The target was 3-hydroxyacyl-ACP dehydratase from Campylobacterales, possibly a single domain of it: MKLLKDLFTLEEKSDYSYVISLANKSHPVFKAHFLGNEILAGFLQIDIVSLLMCHKITLIKKAKFLEVIRPKDVLKFDITSKDNIKYKVIIYKENKKMSEIIYEI

The starting design was a 91-residue minibinder: EEIFEIDGLKIKVYIIEEYDDGYIDLAVEIEGKGIKADGKLFIYMGEIESVDVEQISKDKLYVKVKGPKEKYYPVADAIISSVIIALRYNN

The site on the target comprised a helix bearing Gly42, Phe43, Ile46 and Asp47, loops bearing His33 and Phe34, and a largely strand-like stretch from Ile57 to Val68. The binder laid its helix across this surface, flanked by its first strand and the loop carrying its Tyr44 and Met45. All structures and binding changes here were computed, not measured, and reflect how a model judged each variant's interface. Each mutant was compared with the parent sequence, the best design up to that point.

The first mutant, Y44D with I85M, was predicted to bind about as tightly as the parent sequence. In the binder's loop, Asp44 only grazed the target's Lys64, whereas tyrosine had rested against Lys64 and Leu66. In the helix, Met85 kept the target's Phe43, Ile46 and Phe65 and traded Ile60 for Ala63, suggesting that this hydrophobic patch could accept another shape.

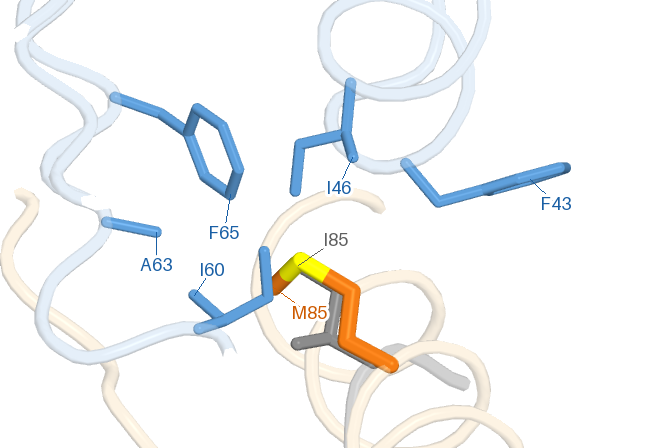
I85M beside the target's Phe43, Ile46, Ile60, Ala63 and Phe65, with the old side chain gray, the new one orange and target residues blue. Dashes in these pictures mark polar contacts in a single prediction; the discussion ignores those that don't recur across predictions.

Combining I80G and S81V was predicted to diminish binding sharply, and the complex could not be modelled reliably. The binder's Ile80 had hardly reached the target, but its Ser81 had hydrogen-bonded to the backbone of the target's Gly42 and Phe43. Valine lacks that hydroxyl and glycine tends to destabilize helices, so either change could have contributed.

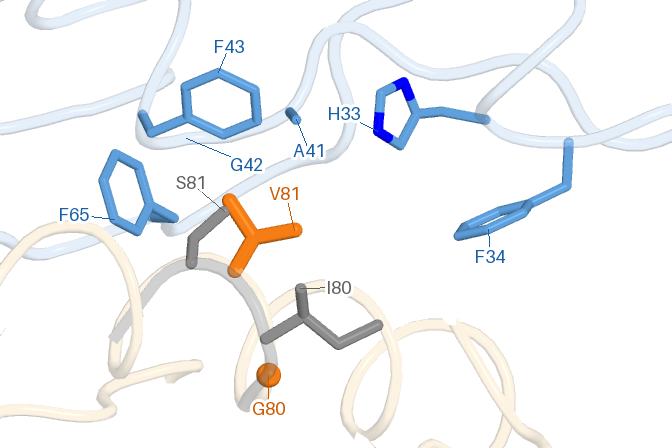
S81V and I80G near the target's His33, Gly42, Phe43 and Phe65.

With I6F and Y73K, the binder was predicted to bind more weakly. Its Phe6, on the first strand, touched the target's Phe34 in place of His33. Its Lys73 gave up Phe34 for a hydrogen bond to the backbone of the target's Leu35. The binder's Asp77 also lost its bond to the target's Gly42 backbone, which may have offset that gain.

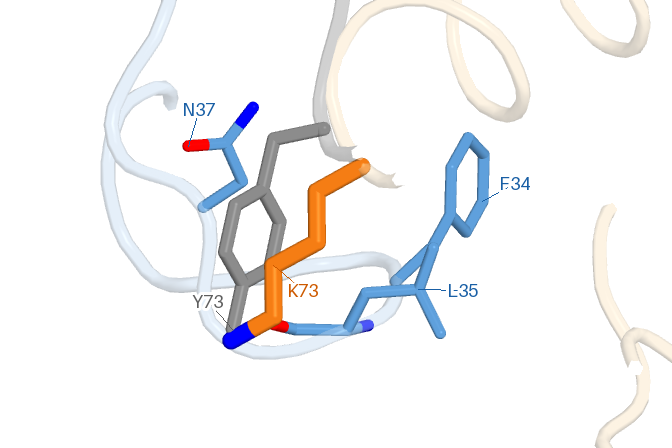
Y73K with the target's Phe34, Leu35 and Asn37.

The helix changes D77L and R88K were predicted to diminish binding. The binder's Asp77 had hydrogen-bonded to the target's His33 and Gly42 backbone, which leucine's side chain cannot do. Its Lys88 preserved the salt bridge to the target's Asp47 but lost arginine's contact with Phe43. Both losses were plausible causes.

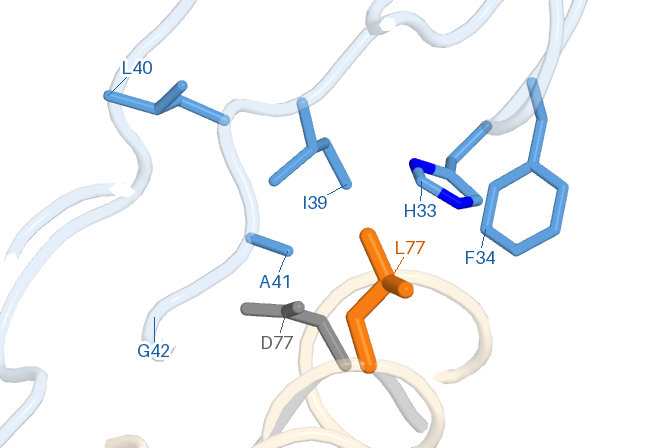
D77L among the target's His33, Phe34, Ile39, Ala41 and Gly42.

A mutant carrying I6F and A78I was predicted to bind far more weakly, with no dependable placement on the target. The binder's Ala78 had just brushed the target's Phe65, and a branched side chain may have crowded the helix there. I6F had yielded a modelled complex before, which cast suspicion on A78I without isolating it.

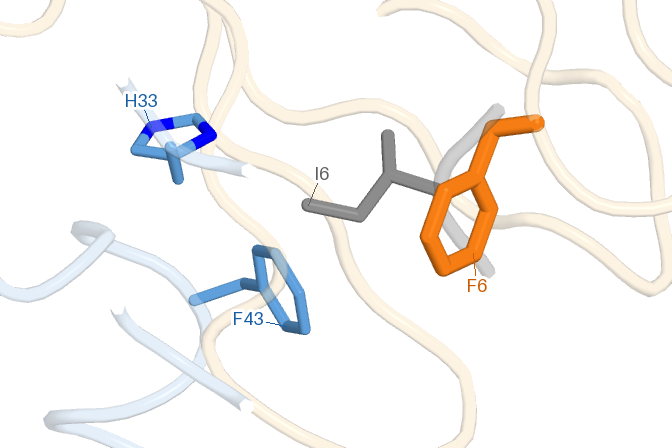
I6F, overlaid on the parent sequence's pose, near the target's His33 and Phe43.

F4M with Y44F left predicted binding essentially unchanged. The binder's Met4 lay against the target's Phe34 as phenylalanine had, and its Phe44 stayed on the target's Lys64 while exchanging Leu66 for Ala63. Neither the ring at binder position 4 nor the hydroxyl at 44 appeared essential.

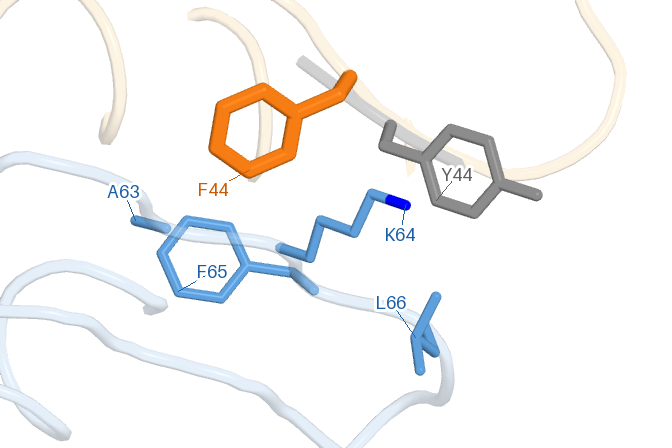
Y44F alongside the target's Ala63, Lys64, Phe65 and Leu66.

The pair Y44E and G67I was predicted to boost binding, and this mutant became the parent sequence. The binder's Glu44 let go of the target's Leu66 but formed a salt bridge with Lys64. Elsewhere, the binder's Phe4 and Asp7 picked up the target's Ala32 and Phe43, respectively. Its Ile67 made no lasting target contact, but isoleucine suits a strand better than glycine and might have steadied the fold. The credit could not be divided.

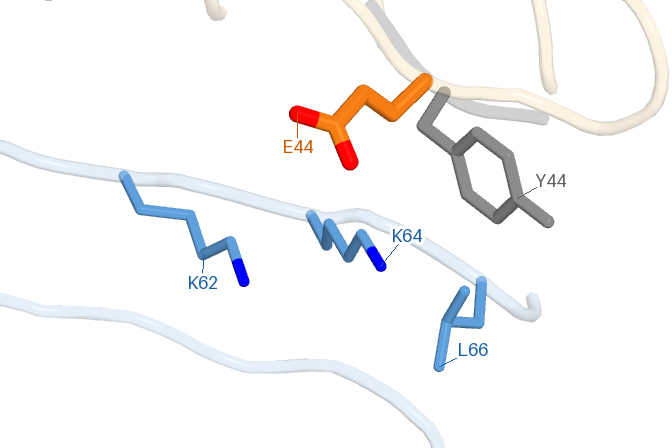
Y44E with the target's Lys62, Lys64 and Leu66.

Introducing I6V and D77F was predicted to diminish binding greatly. The binder's shorter Val6 no longer reached the target's His33. Its Phe77 touched the target's His33, Ile39 and Ala41, but the hydrogen bonds to His33 and Gly42 were gone. As with leucine, hydrophobic contact seemed a poor substitute for aspartate's polar bonds.

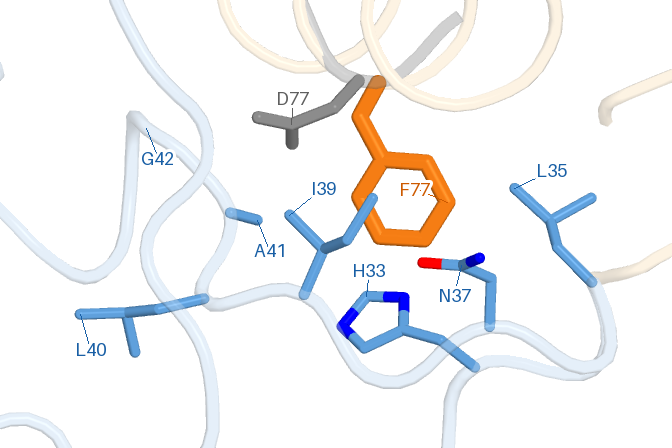
D77F near the target's His33, Ile39, Ala41 and Gly42.

The F4V and S81V mutant was predicted to bind much more weakly, and the model could not position it with confidence. Valine at binder position 4 offered less reach toward the target's Ala32 and Phe34. However, S81V was common to this mutant and an earlier large drop, which pointed toward serine's backbone hydrogen bonds.

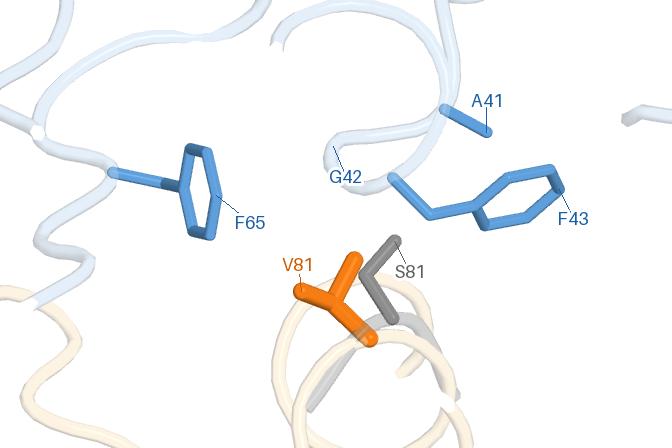
S81V beside the target's Ala41, Gly42, Phe43 and Phe65.

For F4Y with M45W, the prediction was weaker binding. The binder's Tyr4 kept the target's Phe34 but lost Ala32, and its Asp7 left the target's Phe43. In the loop, Trp45 spread beyond the target's Phe65 to Leu66, Glu67 and Val68. A broader footprint was thus no guarantee of improvement, and the contacts did not clearly explain the decline.

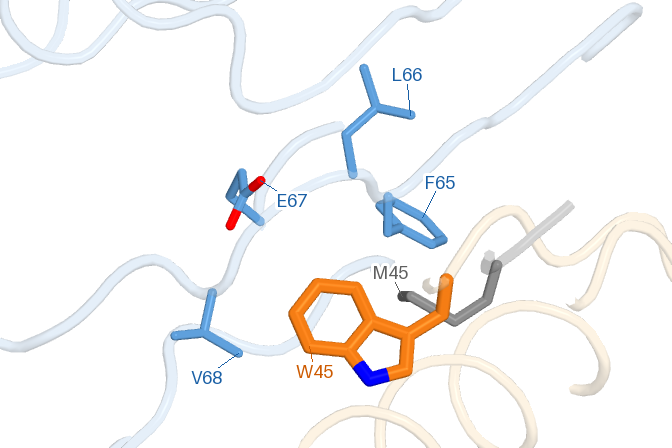
M45W along the target's Phe65, Leu66, Glu67 and Val68.

Together, E44K and R88K were predicted to diminish binding. The binder's Lys44 put a positive charge beside the target's Lys64, removing the salt bridge and possibly adding repulsion. Its Lys88 again paired with the target's Asp47 but missed Phe43, perhaps because lysine lacks arginine's broad, flat end.

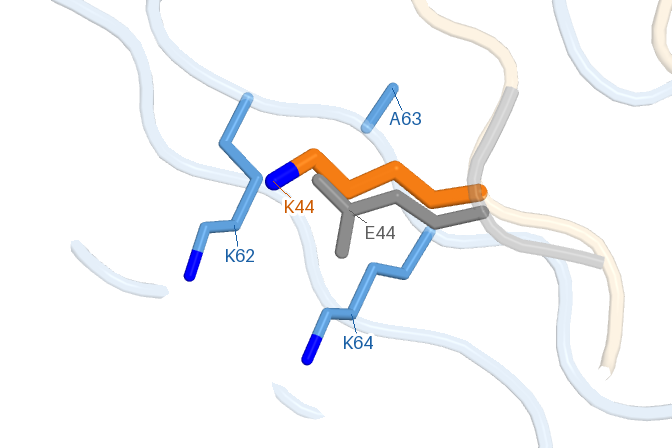
E44K next to the target's Lys62, Ala63 and Lys64.

Pairing S81I with I85M gave a binder predicted to bind far more weakly, with no trustworthy model of the complex. Methionine at binder position 85 had been tolerated earlier, so Ile81 was the likelier cause. It brought bulk, and no hydroxyl, to a spot right against the target's Gly42 and Phe43 backbone.

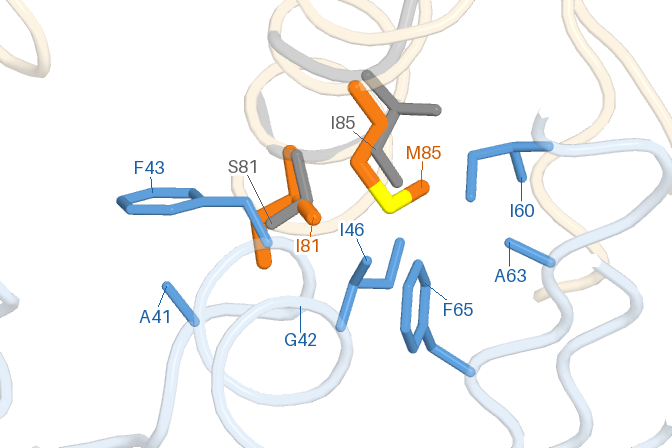
I85M and S81I among the target's Gly42, Phe43, Ile46, Ile60 and Phe65.

The alanine changes I6A and Y89A were predicted to diminish binding. The binder's Ala6 retained the target's Phe43 but not His33. At the helix end, Ala89 made no stable contact where tyrosine had covered the target's Ile46, Ile57 and Ile60, and the binder's Arg88 slipped off Phe43. Leaving this hydrophobic surface uncovered probably contributed.

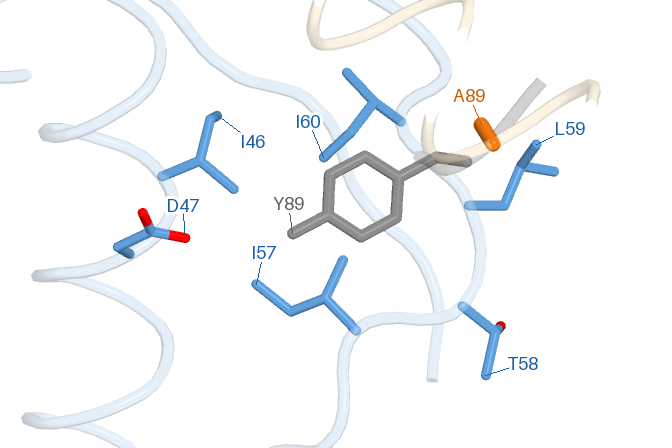
Y89A facing the target's Ile46, Ile57, Leu59 and Ile60.

S81M combined with I85E was predicted to diminish binding severely, leaving the binder's placement uncertain. Its Met81 could not reproduce serine's hydrogen bonds, and its Glu85 would have placed a charge among the target's Phe43, Ile46, Ile60 and Phe65. Either might have sufficed.

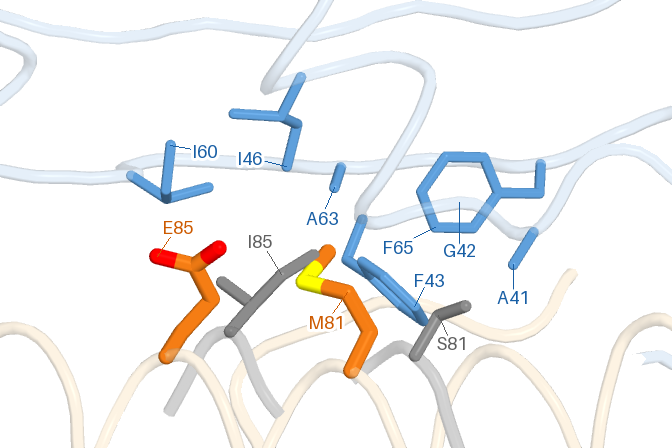
S81M and I85E with the target's Gly42, Phe43, Ile46, Ile60 and Phe65.

With E44Q and I85L, predicted binding stayed about level. The binder's Gln44 replaced the salt bridge to the target's Lys64 with a hydrogen bond, suggesting that the charge was dispensable. Its Leu85 lost the target's Ile60 and Phe65 but held Phe43 and Ile46, apparently enough of that patch.

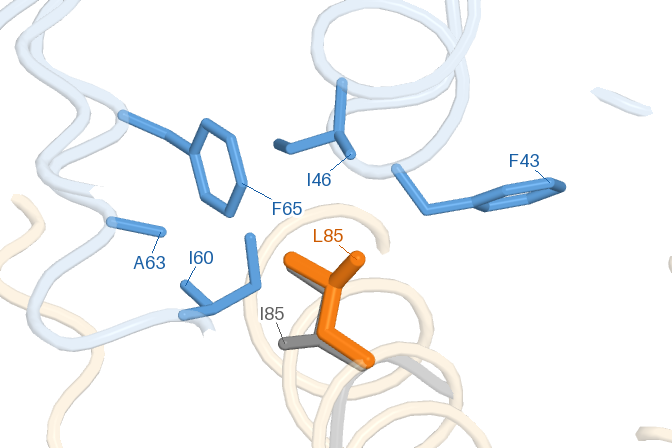
I85L near the target's Phe43, Ile46, Ile60 and Phe65.

The mutant with E44N and Y89H was predicted to bind more weakly. The binder's Asn44 touched the target's Lys64 without bonding to it, and its Met45 lost the target's Phe65. Its His89 reached the target's Ile57 and Ile60 but not Ile46, so this smaller, more polar ring may have covered the patch less well.

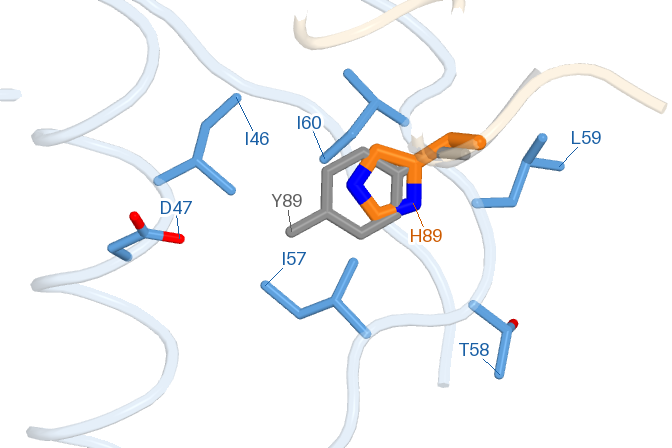
Y89H with the target's Ile46, Ile57, Leu59 and Ile60.

After the changes E44Y and A76L, the binder was predicted to bind more tightly, and it became the new parent sequence. Its restored Tyr44 leaned on the target's Lys64 without a salt bridge, and the added contacts of its Phe4 and Asp7 disappeared. In the helix, Leu76 settled against the target's Phe34, which alanine had scarcely reached. That hydrophobic contact was a plausible source of the gain, though it was never tested alone.

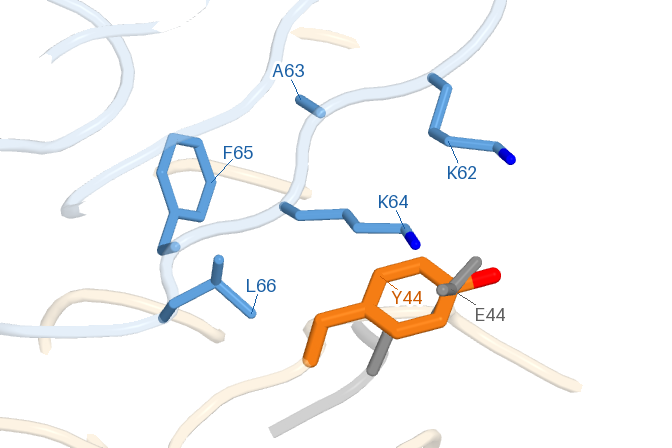
E44Y beside the target's Lys62, Ala63, Lys64, Phe65 and Leu66.

E2F with I11V was predicted to diminish binding. Neither binder position, on the first and second strands, held a persistent target contact before or after, so the contacts offered no explanation.

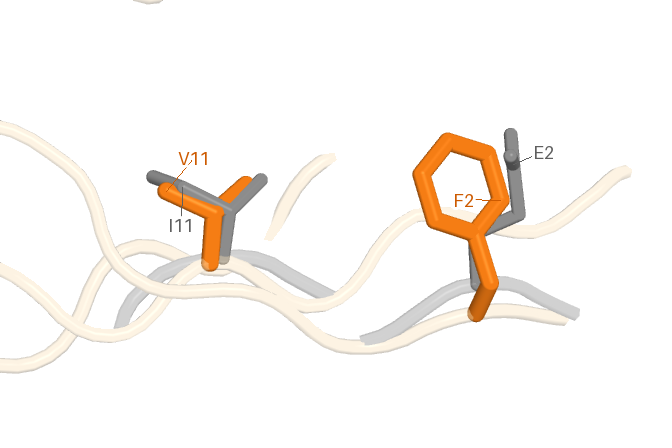
E2F and I11V, with no target residue close enough to be drawn.

The best design overall was therefore the mutant made with E44Y and A76L: EEIFEIDGLKIKVYIIEEYDDGYIDLAVEIEGKGIKADGKLFIYMGEIESVDVEQISKDKLYVKVKIPKEKYYPVLDAIISSVIIALRYNN

It was predicted to bind far more tightly than the starting design, with a confidently modelled interface. Because binder position 44 had returned to tyrosine, it differed from the start only by G67I and A76L.

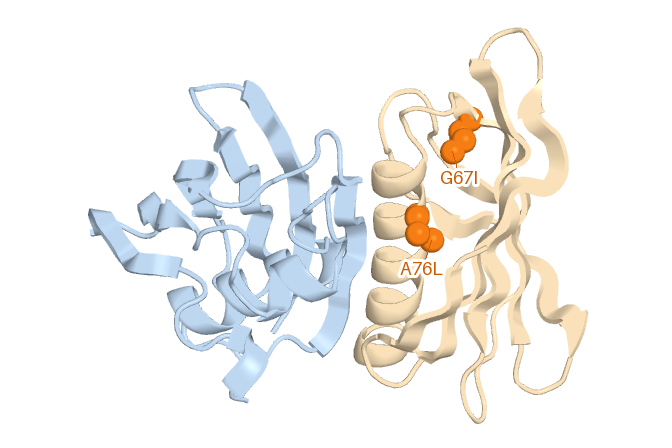
The whole final complex, with the target pale blue, the binder pale orange and side chains that differ from the start as orange spheres.

Although changes always came in pairs, the predictions favored a recognizable pattern, carried mainly by the binder's helix. They favored a small hydrogen-bonding serine at binder position 81 against the target's Gly42 and Phe43 backbone, and aspartate at 77 to bond with the target's His33 and Gly42. They also favored arginine at 88 to engage both Asp47 and Phe43 of the target.

Around these polar anchors, the predictions favored hydrophobic cover: isoleucine, leucine or methionine at binder position 85 for the target's Phe43 and Ile46, tyrosine at 89 for its isoleucine patch, and isoleucine at 6 for its His33 and Phe43. The target's Phe34 was well served by leucine at binder position 76, tyrosine at 73, and phenylalanine or methionine at 4. Binder position 44 accepted varied side chains, and isoleucine at 67, away from the target, accompanied both gains.

The changes to avoid, as far as these predictions went, were hydrophobic replacements at binder positions 77 and 81 and smaller side chains at 6 and 89. Lysine at 44 or 88, added bulk at 45 or 78, and a charge at 85 were also suspect, each having appeared only in mutants predicted to bind more weakly.